# Substitutions in a nanobody against Pcc1

The target is the archaeal transcription factor Pcc1.

Target sequence: MITCTLEISENVGELYKVFLSEKLQSDRASCRMTKGRTLKFEIEAKDPVSMRAFTNSILRIIETHEKISRVK

Starting nanobody, numbered sequentially along the chain: EVQLVESGGGLVQAGESLRLSCAASGSVLFGSVMGWYRQPPGKQREGVAAIRGIDNTEYAESVKGRFAISKANAKNTVYLQMNSLRPEDTAVYYCKVSFLGEDYWGQGTQVTVSS

Backbone model:
Amino acid sequence: MITCTLEISENVGELYKVFLSEKLQSDRASCRMTKGRTLKFEIEAKDPVSMRAFTNSILRIIETHEKISRVK
Amino acid sequence: EVQLVESGGGLVQAGESLRLSCAASGSVLFGSVMGWYRQPPGKQREGVAAIRGIDNTEYAESVKGRFAISKANAKNTVYLQMNSLRPEDTAVYYCKVSFLGEDYWGQGTQVTVSS
């Protein structure tokens, strides 16, 4: 079992809402998202491949949101 | 940190339906395994249904085709639709969530099916 914590300190409220609407799924990984001063993701995965895939999904969602925010 | 609140149990006649709800609060869970267990009178607790994510479901053979588990996206609520109920479905039904090597259980809701 592999665990990882991602913490995001910017756009916390906005990203929280984004992730509530996303279909973030995996058969080989799970995640607990907690909103506070930061947006925290506590992730567990069976193996490194599953961890990479799940964290990539999170980061891709954040990247897409940042690209949309840059278009003004 | 995760609290589970179950509802929807009660007394019904054989052949009727019930829908159980289990709401998780505290943190938002993605990809976690959520499930329903039951403890019939005088018997050990047994698994009924489980869901990972939105649509990866598993069922006990005794309930396949009659029960359906589902999860409301991002609301951390899991449902158990119980159709064609039988007296042998009488039990206390428990919701469970597994995350980070820990199991979280609800308080249980009584389902009683009379003949």

All structures and outcomes here are computed rather than measured, so real binding may differ.

## 1. Is the predicted effect of L to F at position 29 positive, negative or null?

Strongly positive. This CDR1 residue of the binder rests against target R32 both before and after. The partner is unchanged, but a flat aromatic ring may suit arginine's long chain and planar, charged tip better than leucine does. F29 is carried forward.

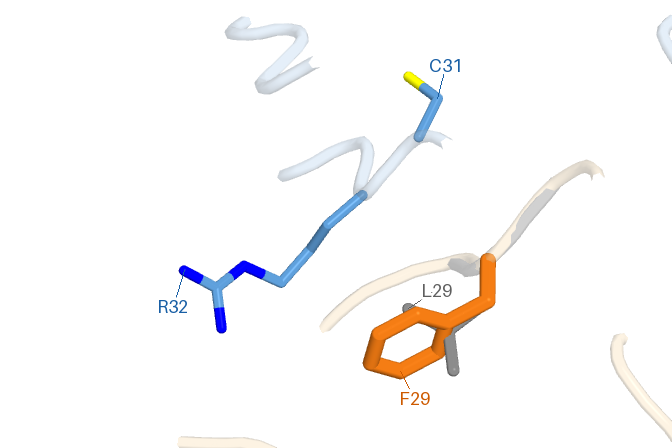
L to F at binder position 29 beside target C31 and R32, with the old side chain gray, the new one orange and target residues blue. Only one of the repeated predictions is pictured each time, with dashes for its possible hydrogen bonds; the text goes by what most predictions agree on, which may be fewer bonds.

## 2. Would F to M at position 99 make predicted binding weaker or stronger?

Probably neither. In the binder's CDR3, F99 lies across target S30, C31, R32, E42 and E44. Methionine covers much the same patch, trading E42 for I43, while binder L100 picks up E42. The exchange looks even, and F99 stays.

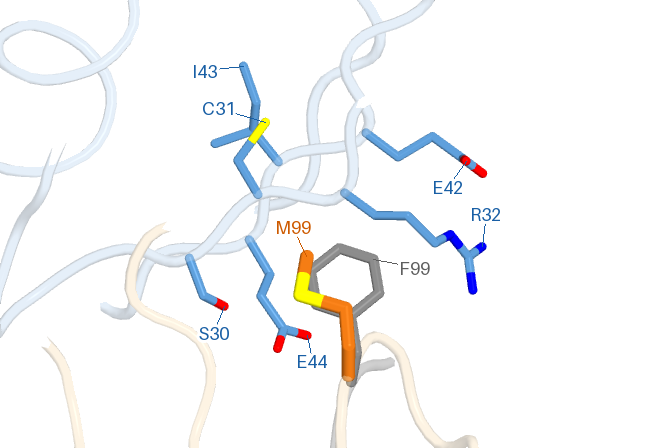
F to M at binder position 99, with target S30 to R32 and E42 to E44.

## 3. Are F to D at position 29 and S to L at position 32 expected to hurt or help?

They hurt badly, and the model cannot place the binder reliably. Binder F29 had lain against target R32, while binder S32 only grazed target S30 and C31. Losing the ring or crowding that edge could be responsible. Both substitutions are dropped.

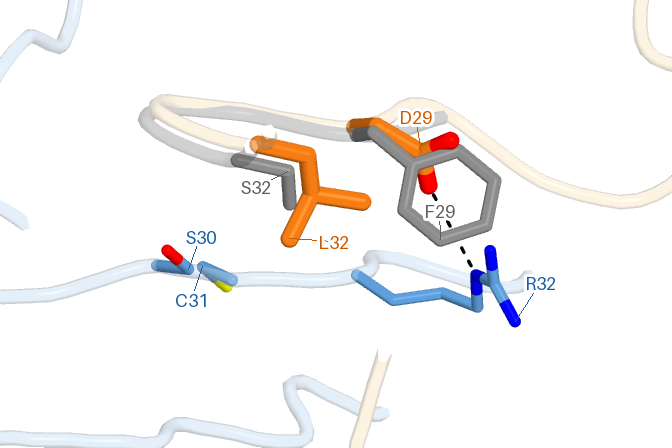
F to D at binder position 29 and S to L at 32, with target S30, C31 and R32.

## 4. What is the modelled effect of G to N at position 31 with V to P at position 33?

Positive. Binder G31, in CDR1, only brushed the target. N31 hydrogen-bonds to the backbone of target L24, S26 and A29 and nestles against Q25, S26 and S30. Its amide can both donate and accept hydrogen bonds, which suits exposed backbone. Binder position 33 makes no lasting contact either way, though proline may stiffen the chain.

Binder I54 also gains a backbone hydrogen bond to target D27, while binder F30 leaves target F19 and binder R52 leaves D27. Neither substitution can take sole credit, and both are kept.

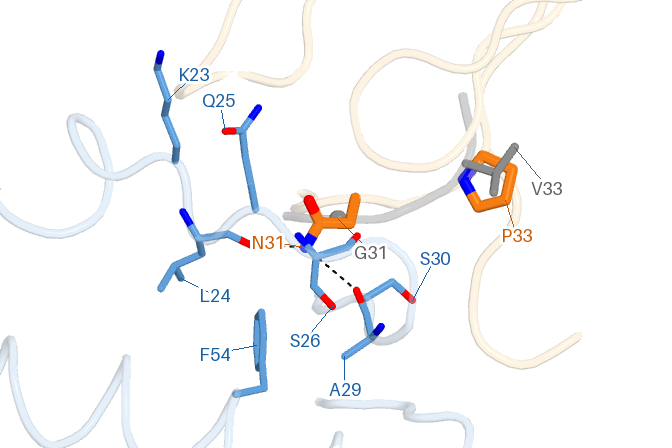
G to N at binder position 31 and V to P at 33, with target K23 to S26, A29, S30 and F54.

## 5. With N to L at position 31 and I to V at position 54, is binding likely to be weaker or stronger?

Much weaker, most likely. Binder L31 reaches target F54 but cannot make asparagine's hydrogen bonds. In CDR2, the shorter V54 keeps target Q25 and loses S26 and D27. Either loss could matter, and the pair is discarded.

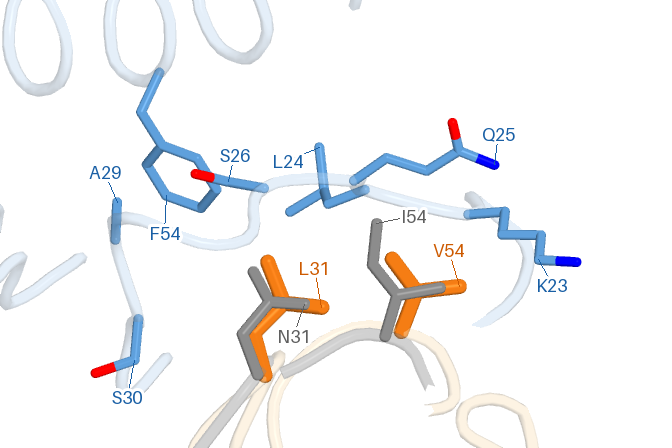
N to L at binder position 31 and I to V at 54, with target K23 to S26, A29, S30 and F54.

## 6. Does N to F at position 31 hurt or help predicted binding?

It hurts greatly. The ring touches target L24, S26, S30 and F54, but asparagine's hydrogen bonds vanish, as does the one from binder I54 to target D27. Nonpolar contact seems a poor replacement for pairing with this backbone. N31 stays.

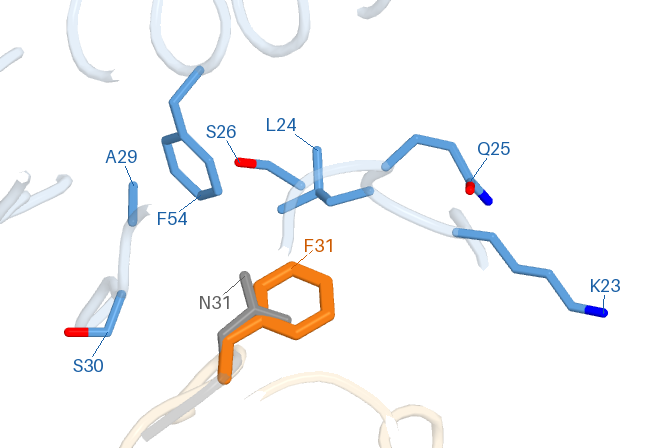
N to F at binder position 31, with target K23 to S26, A29, S30 and F54.

## 7. Is the computed effect of F to K at position 99 positive, negative or null?

Strongly negative. Binder K99 forms a salt bridge with target E44 and a hydrogen bond to the backbone of E42, but loses S30, and binder I54 leaves target D27. The new bonds may not repay the cost of taking a charge out of water next to the positive target R32. Lysine is not kept.

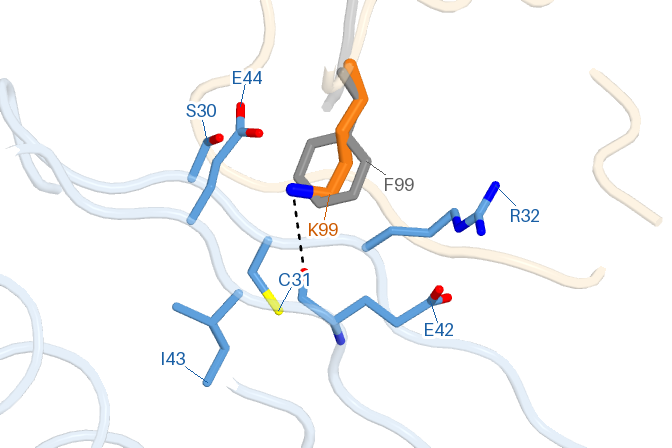
F to K at binder position 99, with target S30 to R32 and E42 to E44.

## 8. Would L to R at position 100 weaken or strengthen predicted binding?

Weaken it, most likely. Binder R100, in CDR3, keeps leucine's backbone hydrogen bond to target E44, touches T3 and bonds to the backbone of I43. However, binder F99 loses target E44 and binder I54 loses target D27, suggesting an unsettled fit. L100 stays.

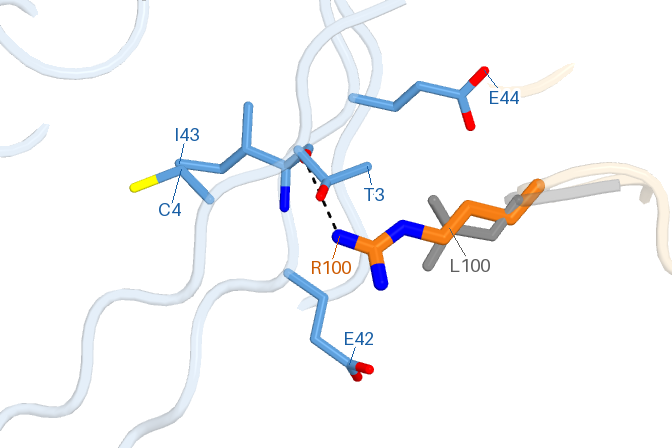
L to R at binder position 100, with target T3, C4 and E42 to E44.

## 9. Do S to I at position 27 and F to D at position 99 hurt or help in the model?

They hurt severely, leaving no trustworthy binding arrangement. Isoleucine lacks the hydroxyl of binder S27, which hydrogen-bonded to target T34. Aspartate would bring a negative charge near target E42 and E44. Either could explain the result, and neither is kept.

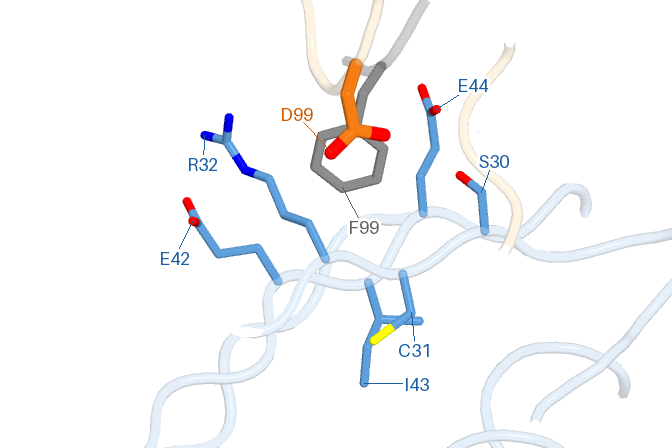
F to D at binder position 99, with target S30 to R32 and E42 to E44.

## 10. What effect is N to M at position 31 predicted to have on affinity?

A large negative one. Binder M31 touches target Q25, S26 and S30 just as asparagine does, but without the hydrogen bonds, and binder I54 loses target D27. Filling the space is apparently not enough, so N31 remains.

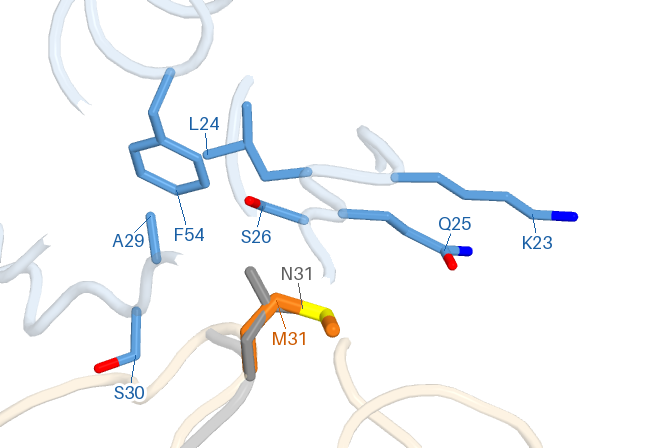
N to M at binder position 31, with target K23 to S26, A29, S30 and F54.

## 11. Should F to W at position 29 with F to H at position 99 bind more weakly or more strongly?

More weakly, by prediction. Binder W29 still lies against target R32. Binder H99 adds hydrogen bonds to target S30 and the backbone of E42, while binder I54 loses its bond to target D27. The contacts do not reveal which substitution is costly, and both are dropped.

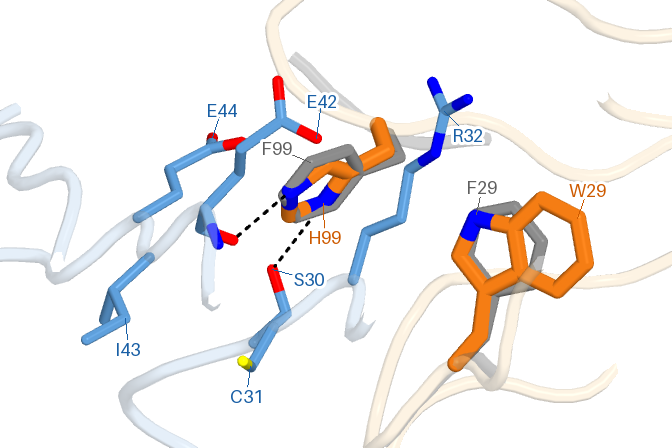
F to H at binder position 99 and F to W at 29, with target S30 to R32 and E42 to E44.

## 12. Is G to Y at position 53 expected to hurt or help?

Neither. Binder G53, in CDR2, only skims target S26 and D27. Tyrosine leans on Q25 and hydrogen-bonds to D27, but binder I54 gives up those same partners. One residue seems simply to take over from its neighbor, and G53 stays.

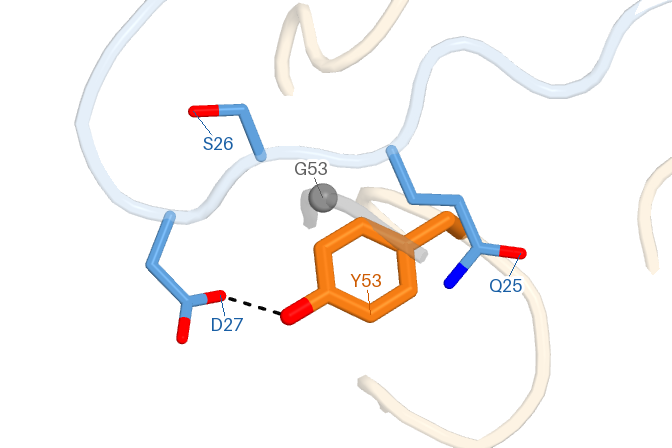
G to Y at binder position 53, with target Q25, S26 and D27 and the old binder laid onto the new pose.

## 13. Is the modelled effect of N to Y at position 31 with I to V at position 54 positive, negative or null?

Strongly negative. Binder Y31 reaches target F54 and bonds to the backbone of L24, but not to S26 or A29. Binder V54 touches only target D27, with no hydrogen bond. Both sites seem to hold the target loop less well, and the pair is set aside.

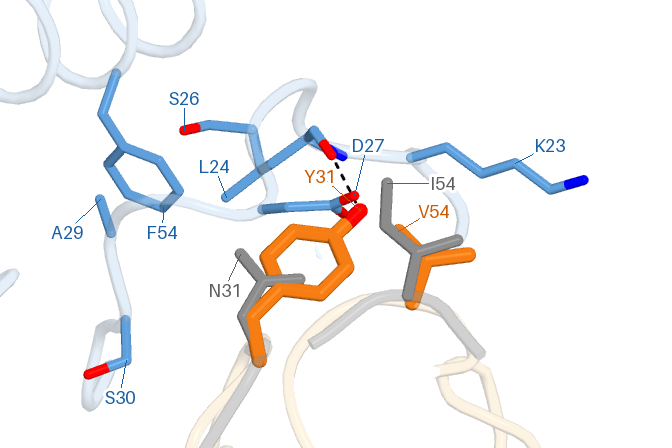
N to Y at binder position 31 and I to V at 54, with target K23, L24, S26, D27, A29, S30 and F54.

## 14. Would N to H at position 31 with F to Y at position 99 give weaker or stronger predicted binding?

Much weaker. Binder H31 keeps the hydrogen bonds to target L24 and S26 but misses A29. Binder Y99 bonds to the backbone of target E42 and loses S30, and binder I54 leaves target Q25 and D27. Histidine may imitate asparagine imperfectly, though the two effects cannot be separated. Neither is kept.

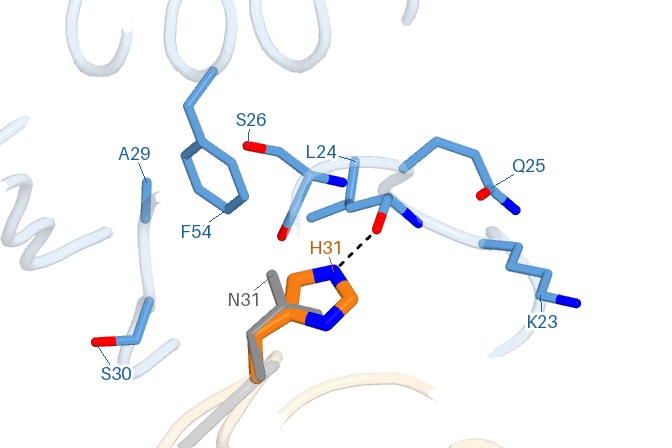
N to H at binder position 31, with target K23 to S26, A29, S30 and F54.

## 15. With N31 and P33 now in the binder, does F to M at position 99 hurt or help predicted binding?

It helps. Binder M99 keeps target S30, C31 and E44, gives up R32 and E42, and reaches I43, while binder L100 takes over E42. A flexible, nonpolar chain may settle better along these strands. The contacts resemble those in variant 2 and do not clearly explain the different outcome. M99 joins the best design so far.

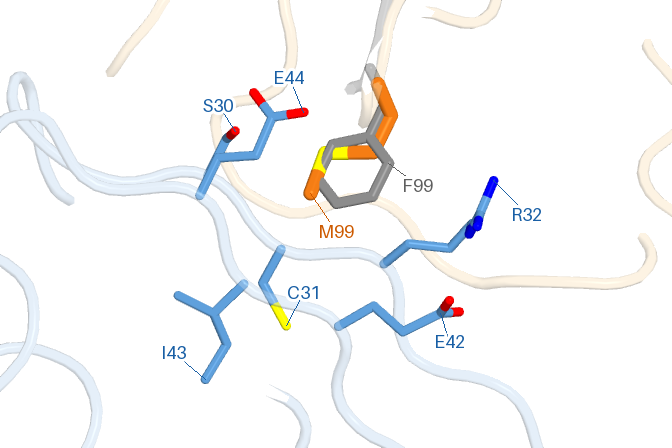
F to M at binder position 99, with target S30 to R32 and E42 to E44.

## 16. What is the computed effect of Y to K at position 104?

Negative. Binder Y104, in CDR3, hydrogen-bonds to target R32, whereas lysine finds no lasting partner. The lost bond, and perhaps repulsion between positive charges, would account for this. Y104 stays.

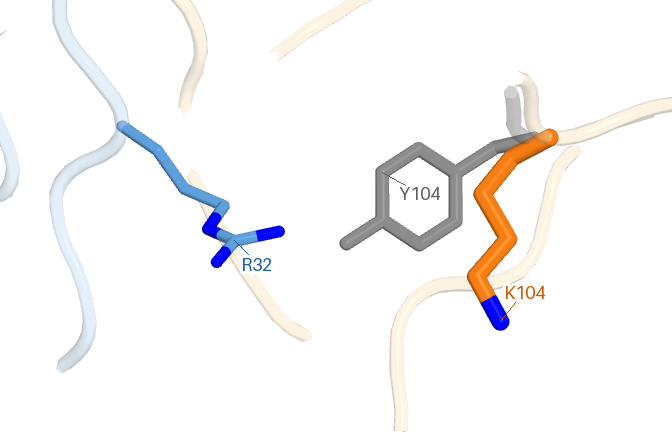
Y to K at binder position 104, with target R32.

## What does Pcc1 want from a binder?

The best design overall is variant 15, carrying F29, N31, P33 and M99. It is predicted to bind far better than the starting nanobody, with a confidently modelled interface.

Final sequence: EVQLVESGGGLVQAGESLRLSCAASGSVFFNSPMGWYRQPPGKQREGVAAIRGIDNTEYAESVKGRFAISKANAKNTVYLQMNSLRPEDTAVYYCKVSMLGEDYWGQGTQVTVSS

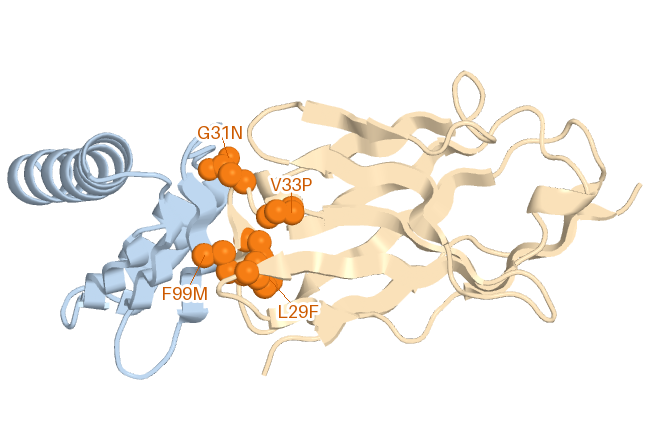
The final complex, with the target pale blue, the binder pale orange and side chains that differ from the start as orange spheres.

The predictions favor a CDR1 that runs along the target's strand. Binder V28 and F30 pair backbone to backbone with target M33 and C31, and their nonpolar side chains cover Y16, L20, L24 and M33. Binder S27 hydrogen-bonds to target T34. Target R32 is well served by an aromatic ring at binder position 29 and a hydrogen bond from binder Y104.

Along the target's loop, the predictions favor a compact amide at binder position 31 to bond with the backbone of L24, S26 and A29. Binder I54 and N56 hold target D27. Near target E42 to E44, nonpolar M99 and L100 are preferred on the binder, despite the acidic neighbors.

The substitutions to avoid, on these predictions, are larger nonpolar residues at binder position 31 and positive charges at 99, 100 or 104. Aspartate at 29 or 99 and valine at 54 are also suspect, though each appears only alongside another substitution. A new hydrogen bond or salt bridge is no assurance of a better design when existing contacts are lost with it.